The binder covered a broad, largely nonpolar surface on ERCC1 from Symbiodinium. In the middle lay a short strand, flanked by helices and loops that offered leucine, valine and aromatic side chains, with charged residues scattered around the rim. A 68-residue minibinder laid two helices across this surface.

Target sequence: MESNEREGASGALRRKSQHAIVAKSRQQKNPIINCVRSTHIDFVEDSELKPDFLAGPETAVIFISLKFQRIHQEYLKGRVQALGDFRNRVLLCRVDLEQPDESLEQVTLAAFHGKLSLLLAWTDAEAAAYLETLHRYQSKGAEALQKRVTQGDNRARLLEVLTTIKGINKTDAASLTSRFGSFAQITRSTDEDFLRCPGIGDKKVKQLASVLHKPFFPNG

Starting binder sequence: GRRRDEERFALILRQIAFQIELKEEELEEEEDDDDDDDDDAEDRFRRVENSLLLTFAPQLSLFKRIFS

Predicted structure:
């Protein structure tokens, strides 16, 4: 009587995934397969798995390219709804459009509503590296990341994130962090709020706005 | 290149900022329903923010390891 529809993969396939990445047979055509070097891949019939890859018993990966998303805009909704229960639910997105904004917005929305962790890869090698890394750190990957979730680690993380914005140096990032306290508060801040920070003028505010205030979604 | 890296990081940050905005909208709908959970909603929001920022660090570290 009990259905396996919620599990997304059988217990046998989950056990197999401890030692290899388990993949839908159709993924053999995916060029990222050729970049997986240190991990064995076992292919199974597409109907045996809900995700595209199992990178561990509790690590499910759906793969999408932006080119495919542009053409097949309803695809992800069905895949996400059918995925099933996994501790680590990953949406691996190959950014293969020169103008990715519209398709990436759709992918991001699907990840948000489906409670998937969205990872972006710009090359096949990057996507393969994500799969191998996820497999290596199966359930422990999340635990390793969580050991850095303290207030001190959060401040250092936020400084690292902010300095990746063009034109924003460490002093600017420290000023923003001290004034606003969190990334969420920074994303809510207006251009006028940013201008009140010492050393942050019109040029730097434009850089911040181009990253933080260019919403994909109108009400965002 | 360095310019391509800046564009990639900007895109990662934009999608993270977008998800944070979506979460804020979701929590505002819940707060309109029940104000007694304001502290719990703030904690849930902070955990989501931290989780999303944590996905950025592995992506940055991966780029540095593979292509630096």
């Amino acid at each position: 009587m009990e259905s396996n529809e919620r599990e997304g993969a059988s217990g046998a396939l989950r056990r197999k995934s401890q030692h290899a990445i388990v993949a839908k047979s159709r993924q053999q055509k995916n060029p990222i397969i050729n970049c997986v070097r240190s991990t064995h891949i076992d292919f199974v019939e597409d109907s045996e798995l809900k995700p595209d890859f199992l990178a561990g018993p509790e690590t499910a990966v759906i793969f999408i390219s932006l080119k495919f998303q542009r053409i097949h805009q309803e695809y992800l909704k069905g895949r996400v709804q059918a995925l099933g229960d996994f501790r680590n639910r990953v949406l691996l997105c190959r950014v293969d459009l020169e103008q990715p904004d519209e398709s990436l917005e759709q992918v991001t929305l699907a990840a948000f509503h489906g409670k998937l962790s969205l990872l972006l890869a710009w090359t096949d090698a990057e996507a393969a590296a994500y799969l191998e890394t996820l497999h290596r750190y199966q359930s422990k990957g999340a635990e390793a990341l969580q050991k850095r979730v303290t207030q001190g680690d959060n401040r250092a993380r936020l400084l690292e994130v902010l300095t990746t914005i063009k034109g924003i140096n460490k002093t600017d990032a420290a000023s923003l962090t001290s004034r606003f306290g969190s990334f969420a508060q920074i994303t809510r801040s207006t251009d006028e709020d940013f201008l009140r920070c010492p050393g942050i003028g019109d040029k730097k505010v434009k850089q911040l706005a181009s990253v933080l205030h260019k919403p994909f979604f109108p009400n965002g | 290149g360095r310019r391509r890296d800046e564009e990639r990081f900007a895109l990662i940050l934009r999608q993270i900022a977008f998800q944070i905005e979506l979460k804020e909208e979701e929590l505002e709908e819940e707060e309109d329903d029940d104000d007694d959970d304001d502290d719990d909603a703030e904690d849930r929001f902070r955990r989501v923010e931290n989780s999303l920022l944590l996905t950025f660090a592995p992506q940055l570290s991966l780029f540095k390891r593979i292509f630096s």

The binder's first helix touched target residues including L104, T108, F112, W122, F183 and F216. Its second helix reached the target's A184, V149, L119 and Y130. Each mutant was made from the best design so far, called the baseline, and compared with it. All structures and binding effects here are model predictions, not experimental findings.

## Mutant 1: positions 14 and 50

Changing R to I at position 14 and N to Q at position 50 was expected to hurt binding badly. R14, in the first helix, had formed a salt bridge with the target's D101 and rested against its V211, K214 and F216. N50, in the second helix, had only grazed the target. The mutant could not be placed with confidence. Isoleucine cannot form that salt bridge, a plausible cause, although the mutations were not tested separately.

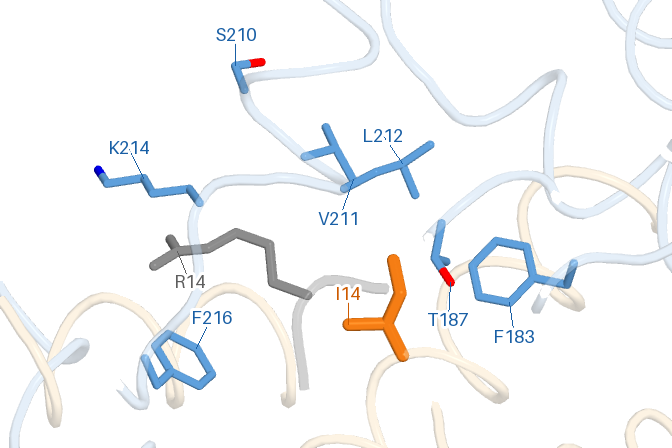
R to I at position 14, overlaid on the baseline's pose, with the old side chain gray, the new one orange and target residues including V211, K214 and F216 blue. Each close-up shows one of several predicted models, with close polar atoms joined by dashes; the text follows the consensus of the predictions, so the two can differ.

## Mutant 2: position 65

With R to K at position 65, predicted binding stayed about the same. This second-helix arginine had only brushed the target's T133, and lysine kept the charge without making a lasting contact. The position appeared to contribute little.

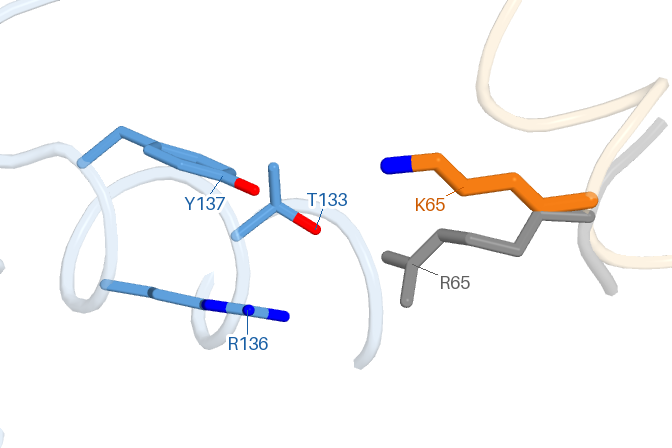
R to K at position 65, near the target's T133, R136 and Y137.

## Mutant 3: position 22

L to F at position 22 was expected to hurt severely. The first-helix leucine had nestled against the target's L109 and F112, and with phenylalanine no reliable pose emerged. Both side chains are hydrophobic, so the likely problem was fitting a larger, rigid ring into the same space.

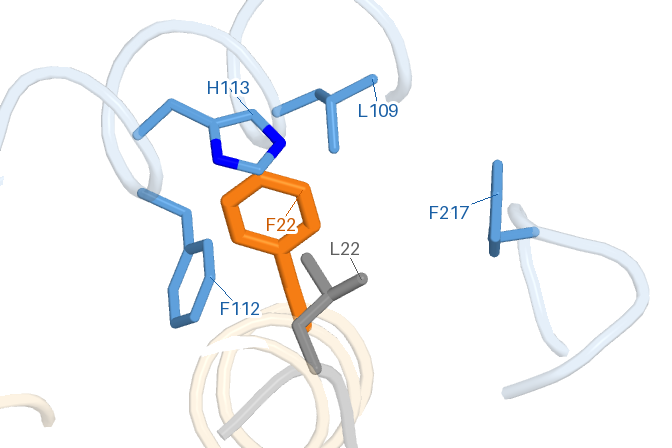
L to F at position 22, overlaid on the baseline's pose beside the target's L109, F112 and H113.

## Mutant 4: position 20

Changing I to V at position 20 made little predicted difference. Valine, one carbon smaller, met the target's F183 and A184 from the first helix just as isoleucine had. This nonpolar patch seemed to tolerate a modest trim.

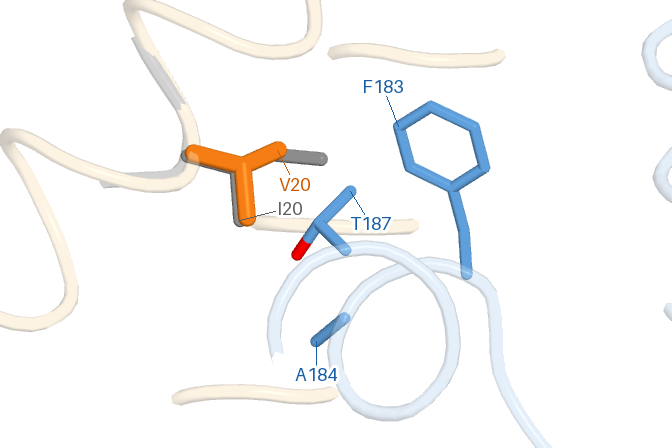
I to V at position 20, beside the target's F183, A184 and T187.

## Mutant 5: position 59

For Q to Y at position 59, the prediction was that it would hurt. From the second helix, glutamine had lain against the target's L119 and Y130 and hydrogen-bonded to the backbone of L120 in the strand. Tyrosine kept these interactions and also bonded to the backbone of the target's L118.

Elsewhere, however, the binder's L11, Q15 and L62 lost touch with the target's P100, L118 and A129, respectively. Making room for the ring may have cost more than the new bond repaid.

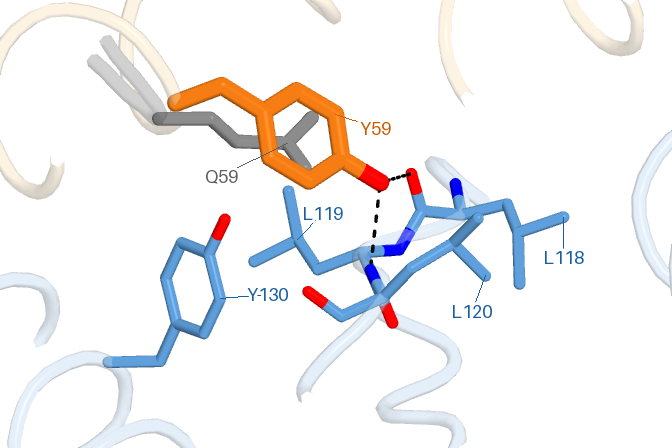
Q to Y at position 59, with the target's L118, L119, L120 and Y130.

## Mutant 6: position 20

I to H at position 20 was expected to hurt a great deal. Isoleucine had covered the target's F183 and A184, whereas the histidine mutant had no dependable placement. Since valine had been tolerated, this patch probably needed an aliphatic partner and accommodated a polar ring poorly.

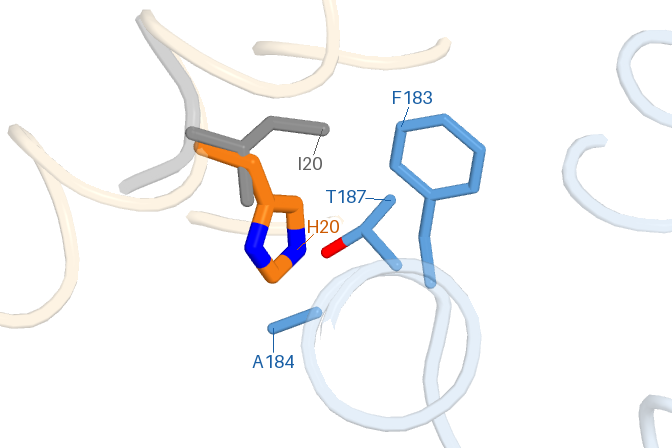
I to H at position 20, near the target's F183, A184 and T187.

## Mutant 7: positions 14 and 58

Together, R to K at position 14 and P to L at position 58 were expected to help greatly. Lysine preserved the salt bridge to the target's D101 and the contacts with V211 and F216, but no longer sat close to the target's positively charged K214. In the second helix, proline had hardly reached the target's L145, while leucine settled against its L119.

Relief of charge repulsion, added hydrophobic contact and removal of a helix-disrupting proline could all have contributed, so neither mutation could take sole credit. Both were carried into the new baseline.

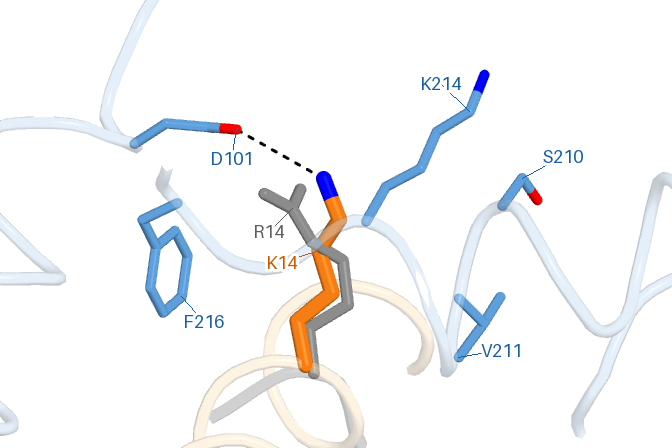
R to K at position 14, with the target's D101, V211, K214 and F216.

## Mutant 8: positions 20 and 50

Pairing I to M at position 20 with N to T at position 50 left predicted binding essentially unchanged. Methionine took over the contacts with the target's F183 and A184, consistent with a preference for nonpolar chains there. N50 had made no lasting contact, and threonine merely skimmed the target's Q146. Neither mutation was kept.

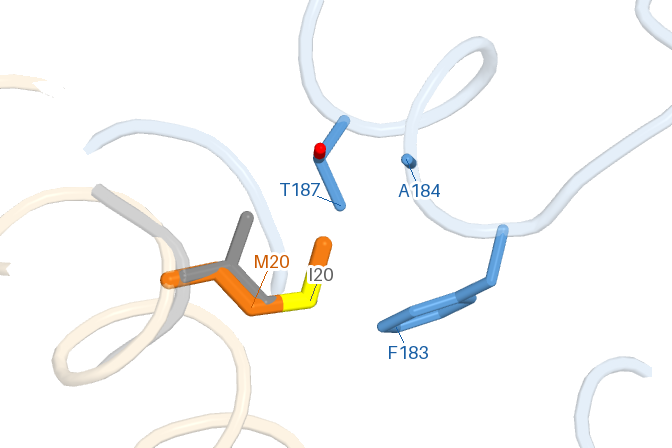
I to M at position 20, beside the target's F183, A184 and T187.

## Mutant 9: position 49

E to S at position 49 was expected to hurt heavily. Glutamate had reached from the second helix to hydrogen-bond with the backbone of the target's F183 and A184. Serine still touched A184 but lost the hydrogen bonding, probably because it was too short. A carboxylate is well suited to exposed backbone NH groups, and a new salt bridge between the binder's E42 and the target's R188 apparently could not compensate.

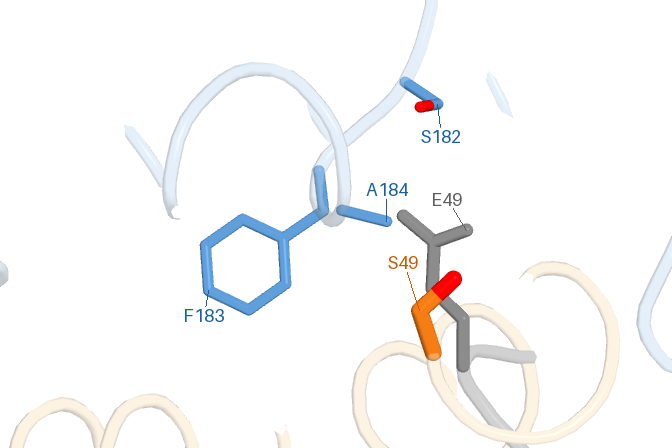
E to S at position 49, with the target's S182, F183 and A184.

## Mutant 10: position 16

Shortening I to A at position 16 was expected to hurt. Both residues touched the target's F183 from the first helix, and the binder's L53 even gained contacts with the target's L158 and V161. The contacts alone therefore did not explain the result, though alanine presumably buried less of the aromatic ring.

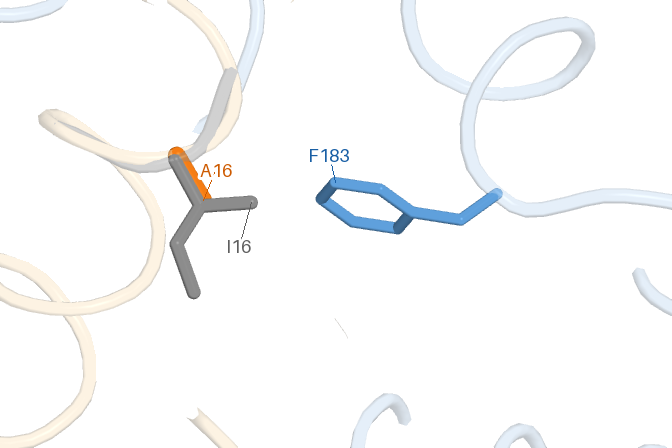
I to A at position 16, next to the target's F183.

## Mutant 11: position 15

The prediction for Q to Y at position 15 was that it would hurt sharply. This first-helix glutamine had been tucked among the target's T108, L118 and F216, and tyrosine left the binder without a trustworthy pose. A site that held a slender, flexible side chain may have had no room for a ring.

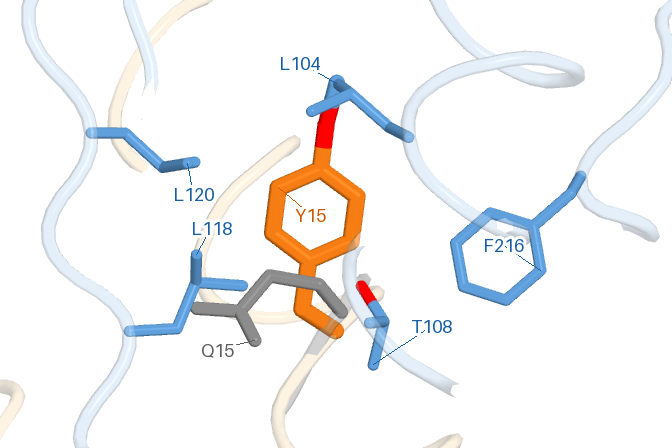
Q to Y at position 15, among the target's L104, T108, L118 and F216.

## Mutant 12: position 62

L to V at position 62 was expected to help. Valine kept leucine's contacts with the target's A129 and Y130. Along the same second helix, the binder's L54, T55 and L58 gained contacts with the target's A142, L119 and T133, respectively, although the binder's K14 lost touch with the target's V211. The smaller side chain may have let this helix seat more closely. This mutant became the baseline.

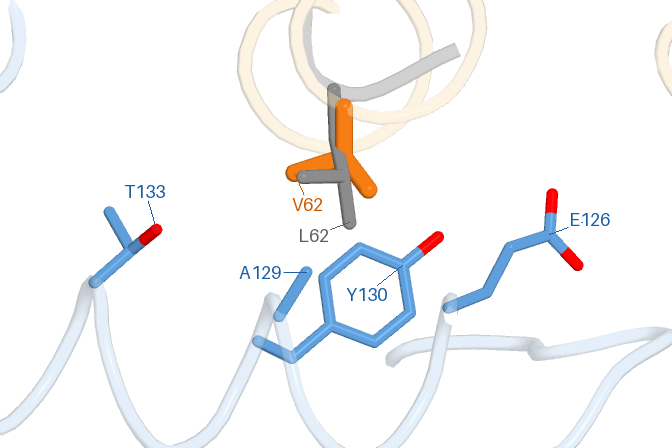
L to V at position 62, with the target's E126, A129, Y130 and T133.

## Mutant 13: positions 12 and 20

Combining I to T at position 12 with I to S at position 20 was expected to hurt badly. In the first helix, I12 had leaned on the target's L120 and W122, and I20 on its F183 and A184. No convincing pose remained. Both mutations put smaller, hydroxyl-bearing side chains against nonpolar surfaces, and either or both could have been responsible.

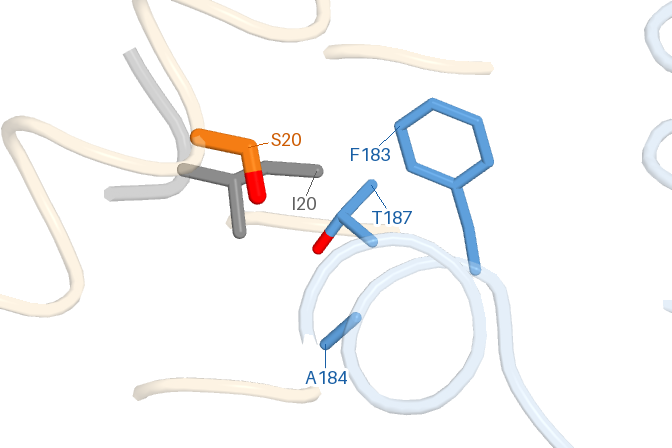
I to S at position 20, near the target's F183, A184 and T187.

## Mutant 14: positions 49 and 54

E to D at position 49 and L to D at position 54 were jointly expected to hurt. D49 kept the charge but only grazed the target's S182, F183 and A184, losing the backbone hydrogen bonds. As with serine, this suggested that reach mattered. Further along the second helix, D54 traded leucine's contacts with the target's A142 and Q146 for a salt bridge to its R157. The separate effects could not be untangled.

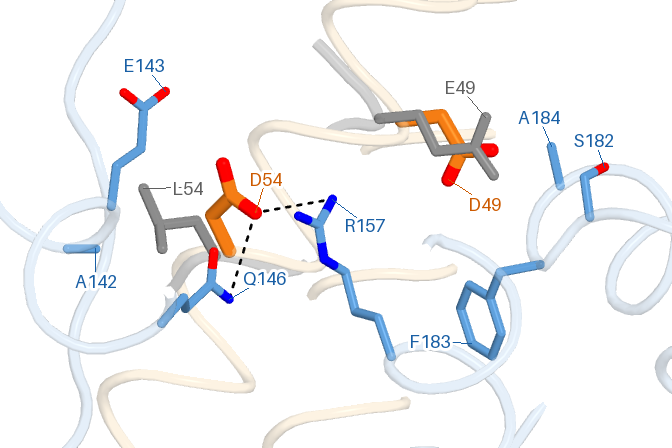
L to D at position 54 and E to D at position 49, with target residues including Q146, R157, F183 and A184.

## Mutant 15: position 11

L to I at position 11 was expected neither to help nor to hurt appreciably. In the first helix, isoleucine stayed against the target's W122 but gave up leucine's contact with its L104. Retaining a hydrophobic group of the same size beside the tryptophan seemed sufficient.

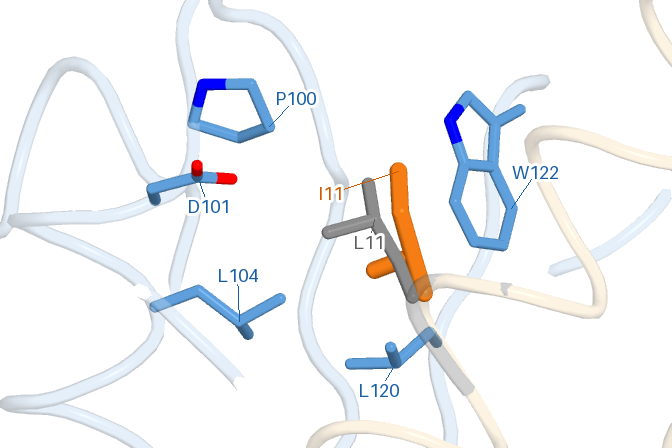
L to I at position 11, with the target's L104, L120 and W122.

## Mutant 16: positions 20 and 24

With I to M at position 20 and E to Q at position 24, predicted binding held roughly level. Methionine again covered the target's F183 and A184. One turn along the first helix, glutamine replaced the salt bridge to the target's R188 with a hydrogen bond, suggesting that charge was dispensable there. The baseline was retained.

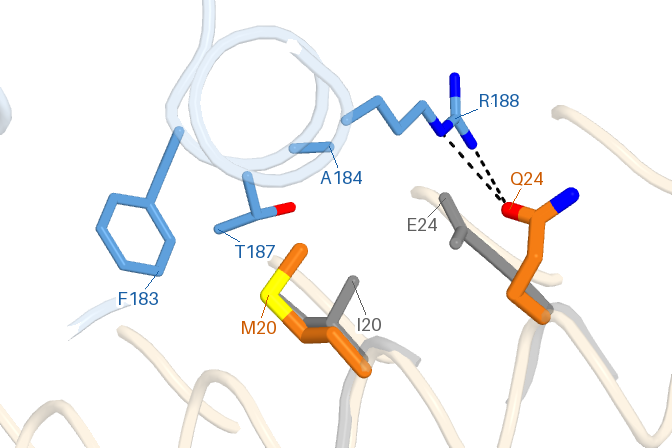
I to M at position 20 and E to Q at position 24, with the target's F183, A184, T187 and R188.

## What this target wants

The best design overall was mutant 12, carrying R to K at position 14, P to L at position 58 and L to V at position 62. Its modelled interface was confident, and it was expected to bind far better than the starting design.

Final binder sequence: GRRRDEERFALILKQIAFQIELKEEELEEEEDDDDDDDDDAEDRFRRVENSLLLTFALQLSVFKRIFS

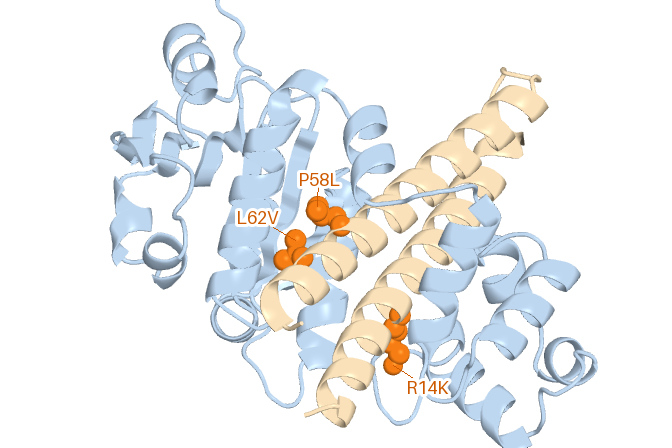
The final complex, with the target pale blue, the binder pale orange and side chains that differ from the start as orange spheres.

The predictions favored well-fitted nonpolar side chains along both helices. On the first, these were the binder's L11 and I12 against the target's W122, I16 and I20 against its F183, and L22 against its L109 and F112. Position 11 also accepted isoleucine, and position 20 valine or methionine. On the second, they favored a compact valine at position 62 against the target's A129 and Y130.

Among polar residues, the predictions favored glutamate at position 49, long enough to reach the backbone of the target's F183 and A184, and glutamine at positions 15 and 59 beside the target's strand. Lysine at position 14, facing the target's D101, and leucine at position 58, against its L119, were favored as a pair. Positions 24 and 65 tolerated conservative changes.

The changes to avoid, by these predictions, were aromatic rings at positions 15, 22 and 59, alanine at 16, polar replacements at 20 and shorter side chains at 49.